# Antibody substitutions against an inosine/xanthosine triphosphatase

The target was inosine/xanthosine triphosphatase from Lacihabitans soyangensis.

Target (residues cited without a prefix): MMKRVIVASKNPVKVKATQIGFESMFDQQKFVFEGVEVGSGVSDQPMGDEETFNGAYNRAVKAREQFSNADFWVGIEGGNIAHNPTEMEAMAWIVVLNQTKMGKARTAGFFLPKKCLVLK

Starting Fv (heavy chain H: and light chain L:, each numbered sequentially): VH: EVKLVESGEGLVKPGGSLKLSCAASGFTIDDKQMSWVRQTPEKRLDWVAYIMAFTDTKYYADTVKGRFTISRDNARNTLYLQMSSLKSEDTAMYYCTRVVFAQGTEIFDVWGTGTTVTVSS VL: DIVMTQSQKFMSTSVGDRVSVTCKASQNIGNNLAWYQQKSGQSPKVVIYSASNRASGVPDRFTGSGSGTDFTLTISNVQSEDLAEYFCHQDRNLPATFGGGTKLEIK

This is the structural model for those sequences.
């Protein structure tokens, strides 16, 4: 059976990343990937780990509600974490839903240069 | 203009080998799922193989598994089908196709003109 | 394997009529069905995908219907250029499979 994966973004980079991840983990299974437009329910640039996760989660859930004829729904949300006034970390959350279960992963972060924080 | 053109037609005896090529123009194949589909003399259409974008993960119909290999050369923008251990039932017009995913369905949205493979003793 | 059955090999019709081409899947495929048109001497081209969506450039006299196991391609107000063979195709399971085809003749 070909498995259907809905990516809750039309961004080709996110769709490609999802494909690479799924095919690496399940090399004997054919998947079909479709990017769709859904809203995150958070700000355009989420601040904090929880807001970023909620954005990814909300995208996956909305995709499952709107495109129910699939096997997996994937949400990806980038965000920032302010650790103190001079340190900001950029990262992303990835949420994968099937009908009953959720998987989640957070990318490694990188710290924004100090001059980018001053210029904002 | 988006275009696919196959080549490598041949008459081959059973057990023989043949390599088909498919030149793409108007788009790059490296970010596309590509496929081979064949049409028998009786006009029956049979899916043969898929190659996935980026990863080059390959899928084959059971009737050709172990005998045919799909591959591509992104630098030449060319798809290949290496056929070996050919049988009379492999006689067909071979089409190169581009695959897109639309509203939950994979479709063959671009087809080449076809190239003929004949396997007879 | 999912067997796709087009029970009519040939159908005859007249310009202006309505014709329906049927396709039956051996198991439930939801709406994972496409219709392909092939004119003599040409490669196939998709006309309907996801059971009911028209492909770009396809006239609205072509409609697809059905889900699950029973599917229909309907051509209303048939035109002479609709002379072709029509194939259904499922992509629910590997191997992806085609129906045997229905050749439409315009008299």
């Amino acid at each position: 059976m070909m498995k259907r994966v809905i990516v809750a973004s039309k961004n080709p980079v996110k769709v490609k990343a999802t494909q690479i991840g799924f095919e690496s983990m399940f090399d004997q299974q054919k998947f079909v990937f479709e990017g769709v437009e859904v809203g995150s329910g958070v700000s355009d640039q989420p601040m904090g780990d929880e807001e970023t996760f909620n954005g990814a989660y909300n995208r996956a859930v909305k995709a499952r509600e709107q495109f129910s004829n699939a096997d997996f729904w994937v949400g990806i949300e980038g965000g920032n974490i302010a650790h103190n006034p001079t340190e900001m970390e950029a990262m992303a959350w990835i949420v994968v839903l099937n009908q009953t279960k959720m998987g989640k992963a957070r990318t490694a972060g990188f710290f924004l240069p100090k001059k980018c924080l001053v210029l904002k | 203009e988006v275009k696919l053109v196959e080549s490598g037609e041949g008459l081959v005896k059973p057990g023989g080998s043949l390599k088909l090529s498919c030149a793409a123009s108007g788009f790059t194949i490296d970010d596309k799922q590509m496929s081979w589909v064949r049409q028998t003399p009786e006009k029956r259409l049979d899916w043969v193989a898929y190659i996935m974008a980026f990863t080059d993960t390959k899928y084959y119909a059971d009737t050709v598994k172990g005998r045919f290999t799909i591959s591509r050369d992104n630098a030449r923008n060319t798809l290949y089908l290496q056929m070996s251990s050919l049988k009379s039932e492999d006689t067909a017009m071979y089409y190169c196709t581009r695959v897109v995913f639309a509203q939950g369905t994979e479709i063959f949205d671009v087809w080449g003109t076809g190239t003929t493979v004949t396997v007879s003793s | 394997d999912i067997v796709m059955t087009q029970s009519q090999k040939f159908m005859s019709t007249s310009v202006g009529d309505r014709v329906s081409v049927t396709c039956k899947a051996s198991q439930n495929i939801g709406n994972n069905l496409a219709w392909y048109q092939q004119k003599s001497g040409q490669s196939p081209k998709v006309v309907i995908y996801s059971a009911s969506n028209r492909a770009s450039g396809v006239p609205d006299r072509f409609t697809g219907s059905g889900s699950g196991t029973d599917f229909t391609l309907t051509i209303s107000n048939v035109q002479s250029e609709d002379l072709a063979e029509y194939f259904c195709h499922q992509d629910r399971n590997l191997p992806a499979t085609f129906g045997g085809g229905t050749k439409l003749e315009i008299k």

All structures and effects described here came from computational predictions, and none was measured.

## The loops around target R4

Round 1 combined H:F54Y in CDR-H2 with H:G104L in CDR-H3, and the pair was predicted to bind better. H:Y54 lay against K16, as the phenylalanine had. The glycine had only grazed R4 and E34, whereas H:L104 hydrogen-bonded to both through its backbone and settled against R4, I6 and A70. H:Q33 also gained a hydrogen bond to K30, while H:F101 lost E34. Filling a partly hydrophobic patch plausibly helped, though neither substitution was tested alone. This design became the parent sequence.

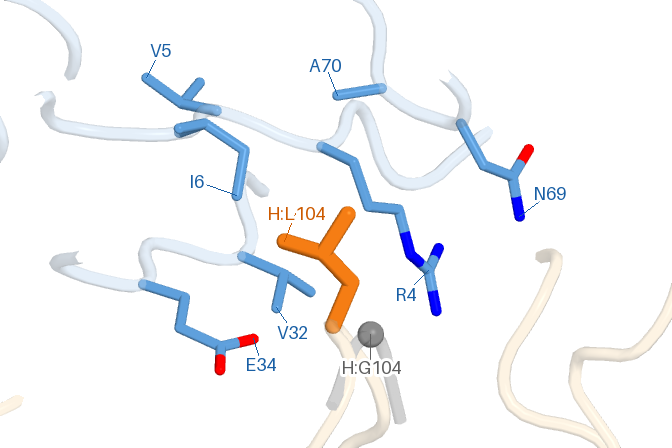
H:G104L near R4, I6, E34 and A70, with the old side chain gray, the new one orange and target residues blue. Dashes in these pictures mark polar contacts in a single prediction; the description keeps to bonds found in a majority of the models.

In round 2, L:N32Y in CDR-L1 outperformed the parent sequence in silico and was kept. The asparagine had scarcely reached R4. Tyrosine rested against it and hydrogen-bonded to the N69 backbone, suggesting that a ring with a polar tip suited this site.

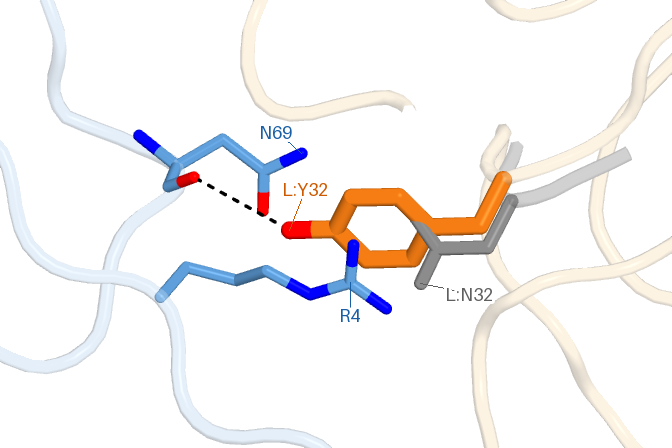
L:N32Y beside R4 and N69.

Round 3 paired H:T55R with H:L104W, which underperformed badly in silico. Arginine at H:55 stayed against I20 but traded threonine's hydrogen bond to E23 for one to S24. Tryptophan lost leucine's side-chain contacts with R4 and A70 and its backbone bond to E34. The backbone bonds from H:A53 to Q19 and H:Q103 to E34 also disappeared, so the added bulk may have displaced both loops. The pair was dropped.

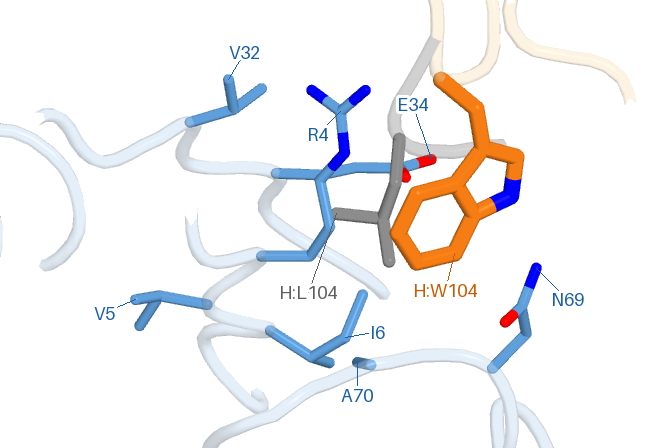
H:L104W among R4, I6, E34 and A70.

## The target segment from Q29 to E34

H:Y59S in CDR-H2, alone in round 4, was predicted to bind far worse and was discarded. Tyrosine had hydrogen-bonded to the Q29 backbone and leaned on K30. Serine also carries a hydroxyl but made no lasting contact, probably because it was too short.

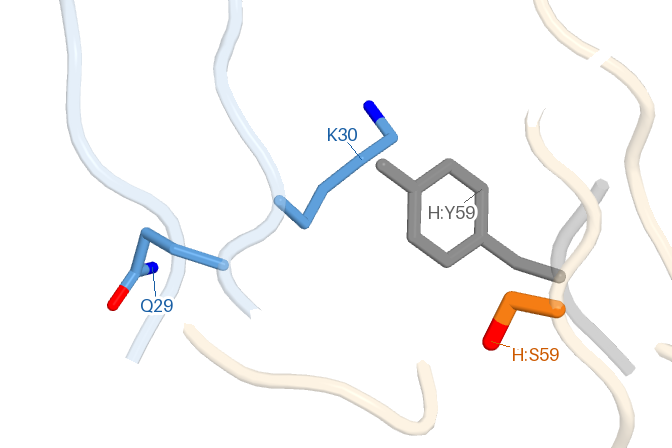
H:Y59S opposite Q29 and K30.

Round 5 introduced H:K32Y, H:F101V and L:N31K, which together outperformed the parent sequence in silico and replaced it. In CDR-H3, H:V101 touched both V32 and E34, where phenylalanine had met only V32, and H:M52 gained contact with E23. Neither H:Y32 in CDR-H1 nor L:K31 in CDR-L1 steadily engaged the target, and their predecessors had offered little or nothing. A compact side chain may have fitted the strand more closely, but the gain belonged to the group.

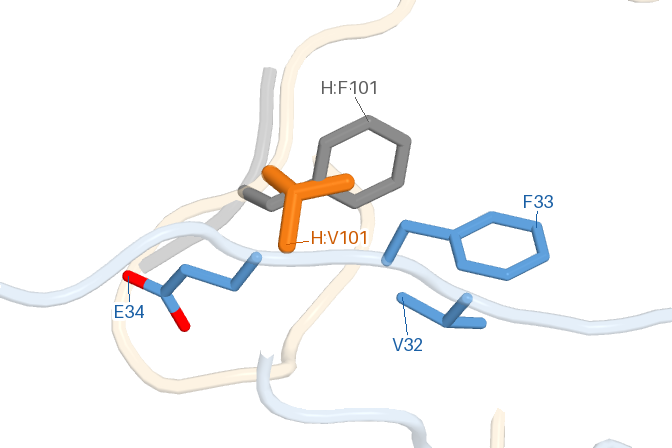
H:F101V against V32, F33 and E34.

With H:E106V in round 6, the design was predicted to bind worse. This CDR-H3 glutamate had formed a salt bridge with K30 and touched M2 and V32. Valine retained only V32, so charge and reach both seemed to matter. Glutamate stayed.

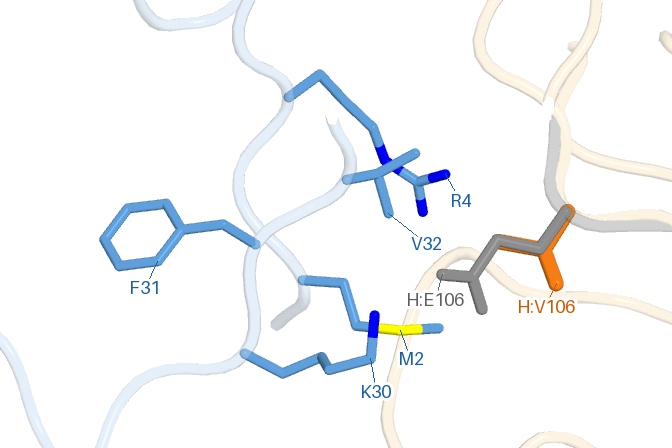
H:E106V near M2, K30 and V32.

## CDR-L3, CDR-H3 and the target's N-terminus

Round 7 joined the reversion H:V101F to L:R92K in CDR-L3, and the result underperformed by a wide margin in silico. Phenylalanine again missed E34. L:R92 had lain against M1 and paired its backbone with that of M2, despite sitting close to the like-charged R4. Lysine lost both contacts and made a backbone bond to R4 instead. Either change could have been responsible, and neither was kept.

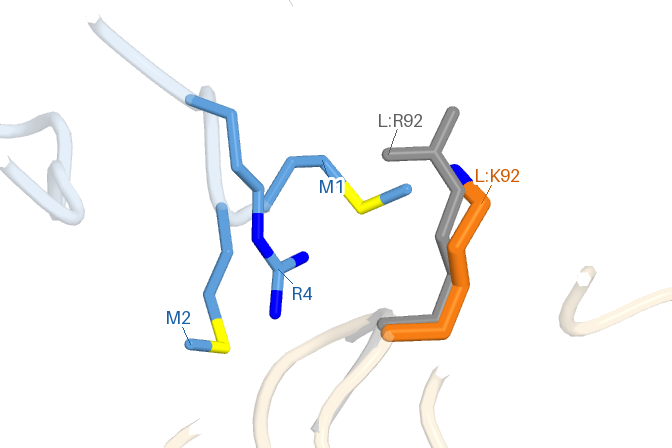
L:R92K beside M1, M2 and R4.

Round 8 tried H:E106G with L:L94Q, a combination predicted to bind far worse and set aside. Glycine gave up the K30 salt bridge and the M2 and V32 contacts, merely brushing R4. Glutamine at L:94 kept leucine's contact with K30 but not with M2. Both substitutions thus withdrew from the hydrophobic M2, which may have compounded the lost charge pair.

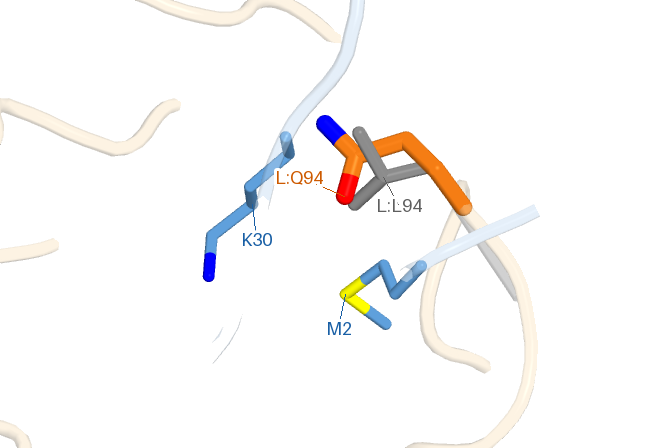
L:L94Q near M2 and K30.

H:T105Q and L:N53T, in round 9, were predicted to bind about as well as the parent sequence, which was retained. H:105 only skimmed R4 with either side chain, and L:53 in CDR-L2 had no persistent contact before or after. Both appeared peripheral.

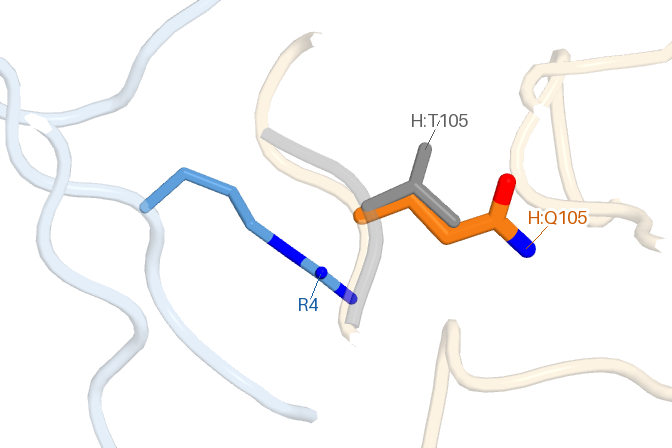
H:T105Q near R4.

In round 10, H:A53R with L:R92Y performed on a par with the parent sequence in silico and was not adopted. H:53 in CDR-H2 kept its backbone bond to Q19. L:Y92 preserved the M1 contact and the M2 backbone pairing, removed the like charge near R4 and added a backbone bond to it. New contacts with V15 and Q19 may have been offset by losses at E23, Q29 and M2.

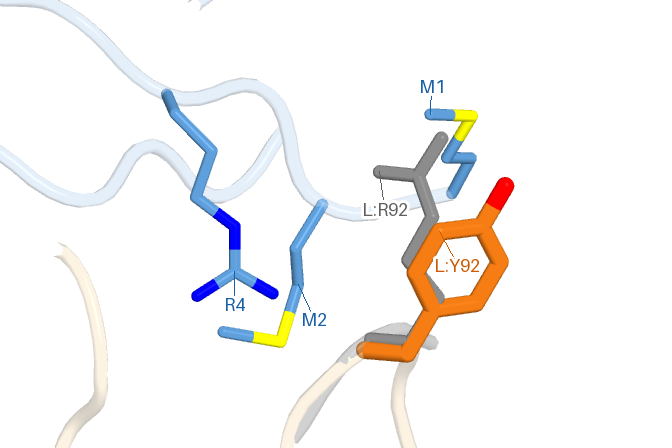
L:R92Y alongside M1, M2 and R4.

Round 11 brought together H:Q33E, H:Y54Q and L:L94D, which were predicted to bind much worse and were rejected. H:E33 in CDR-H1 turned a faint contact with K30 into a salt bridge, and H:Q54 still met K16. Aspartate at L:94 touched M2 but lost K30, while L:D91 lost M2. The new charge pair evidently did not compensate, perhaps because two large, mostly nonpolar side chains had become polar.

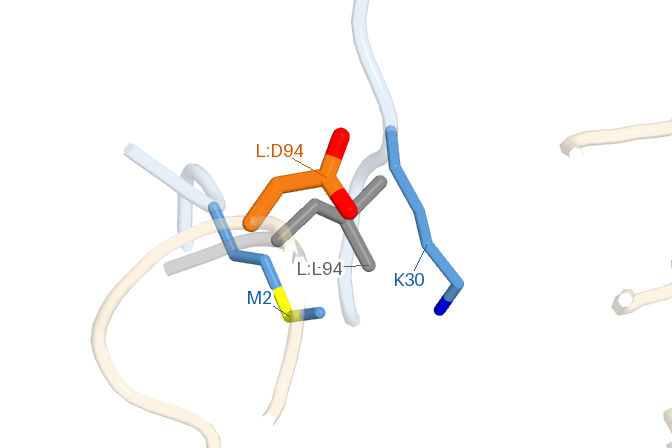
L:L94D near M2 and K30.

The round 12 substitutions, H:L104Y and L:D91L, strongly underperformed in silico and went no further. Tyrosine kept the backbone bonds and the I6 contact, but its side chain met F67 and N69 in place of R4 and A70. Leucine at L:91 kept the backbone bond to R4 while forfeiting aspartate's salt bridge and M2 contact. R4 therefore lost both a neighbouring side chain and a countercharge, a plausible joint cause.

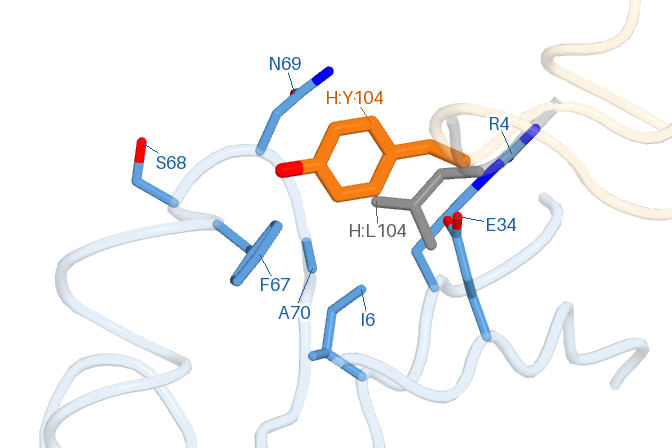
H:L104Y among R4, I6, F67, N69 and A70.

## CDR-H2 at the target helix, and the flanks of R4

Round 13 tested H:M52E, which was predicted to bind worse. Methionine had rested against both E23 and K30. Glutamate formed a salt bridge with K30 but also placed a negative charge beside E23, and that repulsion probably outweighed the gain. Methionine remained.

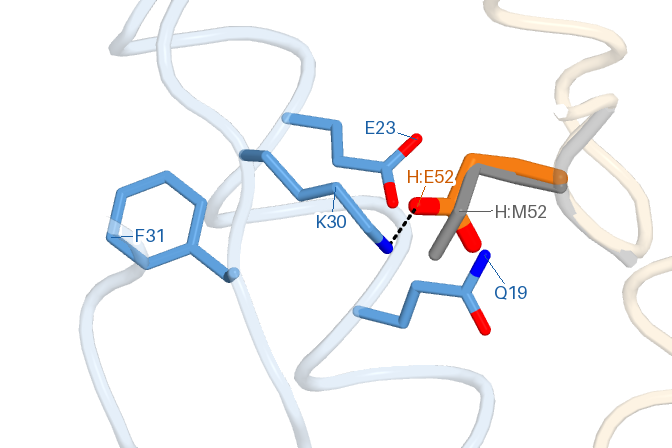
H:M52E between E23 and K30.

For H:A53R with H:T57S in round 14, predicted binding was essentially unchanged, as was the parent sequence carried forward. The backbone bond from H:53 to Q19 again survived, and serine's hydroxyl reproduced threonine's bond to E23. H:Y54 gained contact with Q19, while H:M52 lost E23.

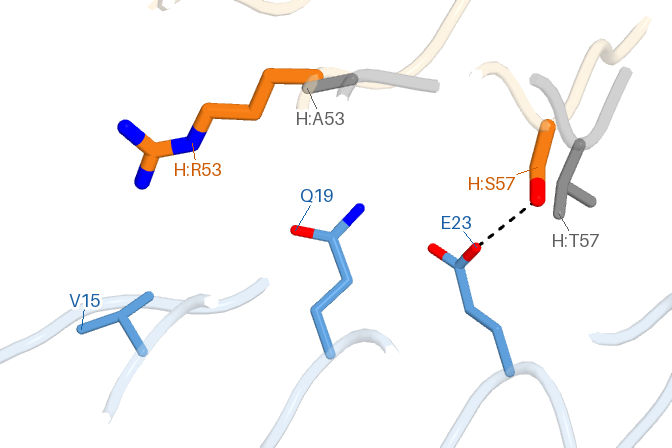
H:A53R and H:T57S facing V15, Q19 and E23.

Round 15 combined H:L104I, L:Y32V and L:R92K, and the design underperformed in silico. Isoleucine held the backbone bonds and the R4 contact but missed I6 and A70, possibly because it branches nearer the backbone. Valine touched R4 but lacked tyrosine's hydroxyl for N69, and lysine again lost M1 and M2. These losses could not be separated, and all three substitutions were dropped.

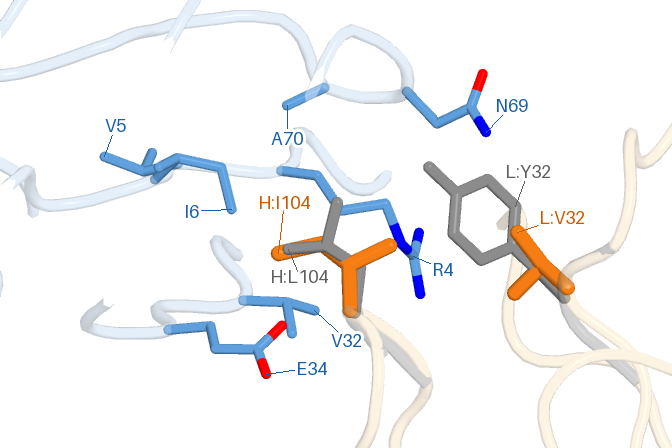
H:L104I and L:Y32V around R4, I6, N69 and A70.

H:M52S, in round 16, matched the parent sequence fairly closely in silico and was not taken up. Serine replaced methionine's contacts with E23 and K30 by a hydrogen bond to E23, and H:Y54 gained Q19 and I20. Set beside round 13, this suggested that H:52 tolerated a small polar residue more readily than a negative charge.

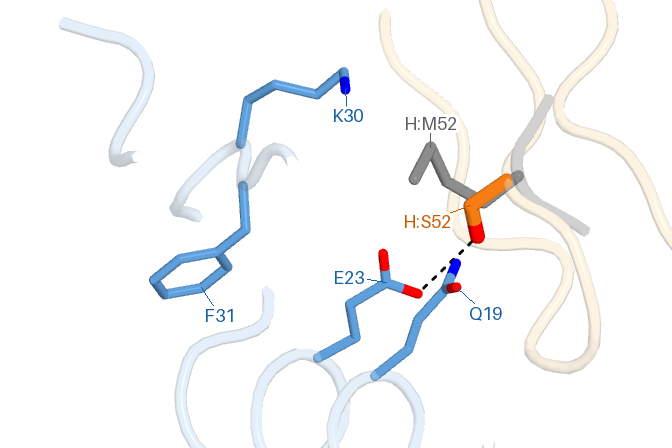
H:M52S near E23 and K30.

Round 17 made H:T57S, H:Y59V and L:R92N, a set predicted to bind worse and not retained. This time H:S57 hardly reached E23. H:V59 lost Q29 and only grazed K30, while L:N92 kept the M2 backbone pairing but lost M1. Given round 4, removing the tyrosine was a likely contributor.

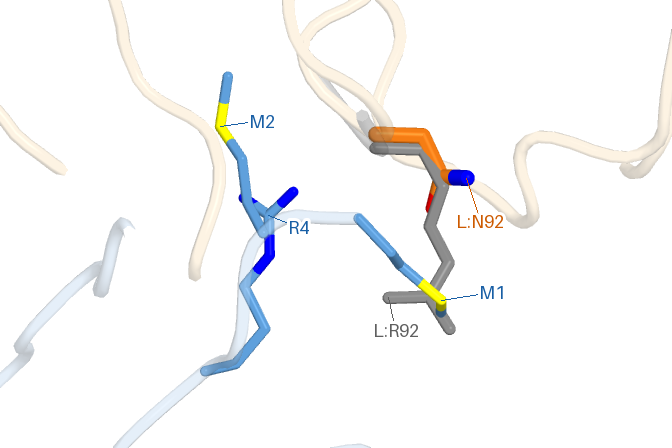
L:R92N beside M1, M2 and R4.

## The whole interface

The best design came from round 5 and carried H:K32Y, H:F54Y, H:F101V, H:G104L, L:N31K and L:N32Y. It was predicted to bind far better than the starting Fv, with a confidently modelled interface.

Final sequence: VH: EVKLVESGEGLVKPGGSLKLSCAASGFTIDDYQMSWVRQTPEKRLDWVAYIMAYTDTKYYADTVKGRFTISRDNARNTLYLQMSSLKSEDTAMYYCTRVVVAQLTEIFDVWGTGTTVTVSS VL: DIVMTQSQKFMSTSVGDRVSVTCKASQNIGKYLAWYQQKSGQSPKVVIYSASNRASGVPDRFTGSGSGTDFTLTISNVQSEDLAEYFCHQDRNLPATFGGGTKLEIK

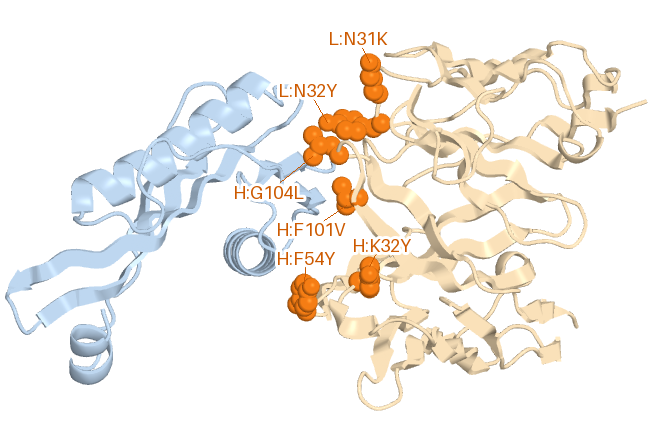
The final complex, with the target pale blue, the binder pale orange and side chains that differ from the start as orange spheres.

The predictions favored surrounding R4 with a tyrosine at L:32 that also reached the N69 backbone, an aspartate at L:91, and a leucine at H:104 that extended to I6 and A70. Around Q29 and K30, they favored the long reach of H:Y59 and the negative charge of H:E106. The better designs also had a compact H:V101 against V32 and E34, a nonpolar L:L94 spanning M2 and K30, backbone pairing between L:92 and M2, and hydroxyls at H:55 and H:57 for E23.

The clearest things to avoid, each tested alone, were serine at H:59, valine at H:106 and a negative charge at H:52 beside E23. Aromatic residues or isoleucine at H:104, lysine at L:92 and polar residues at L:94 were also disfavored, though only in combination with other substitutions. A new salt bridge to K30 was not enough to improve predicted binding in either design that gained one.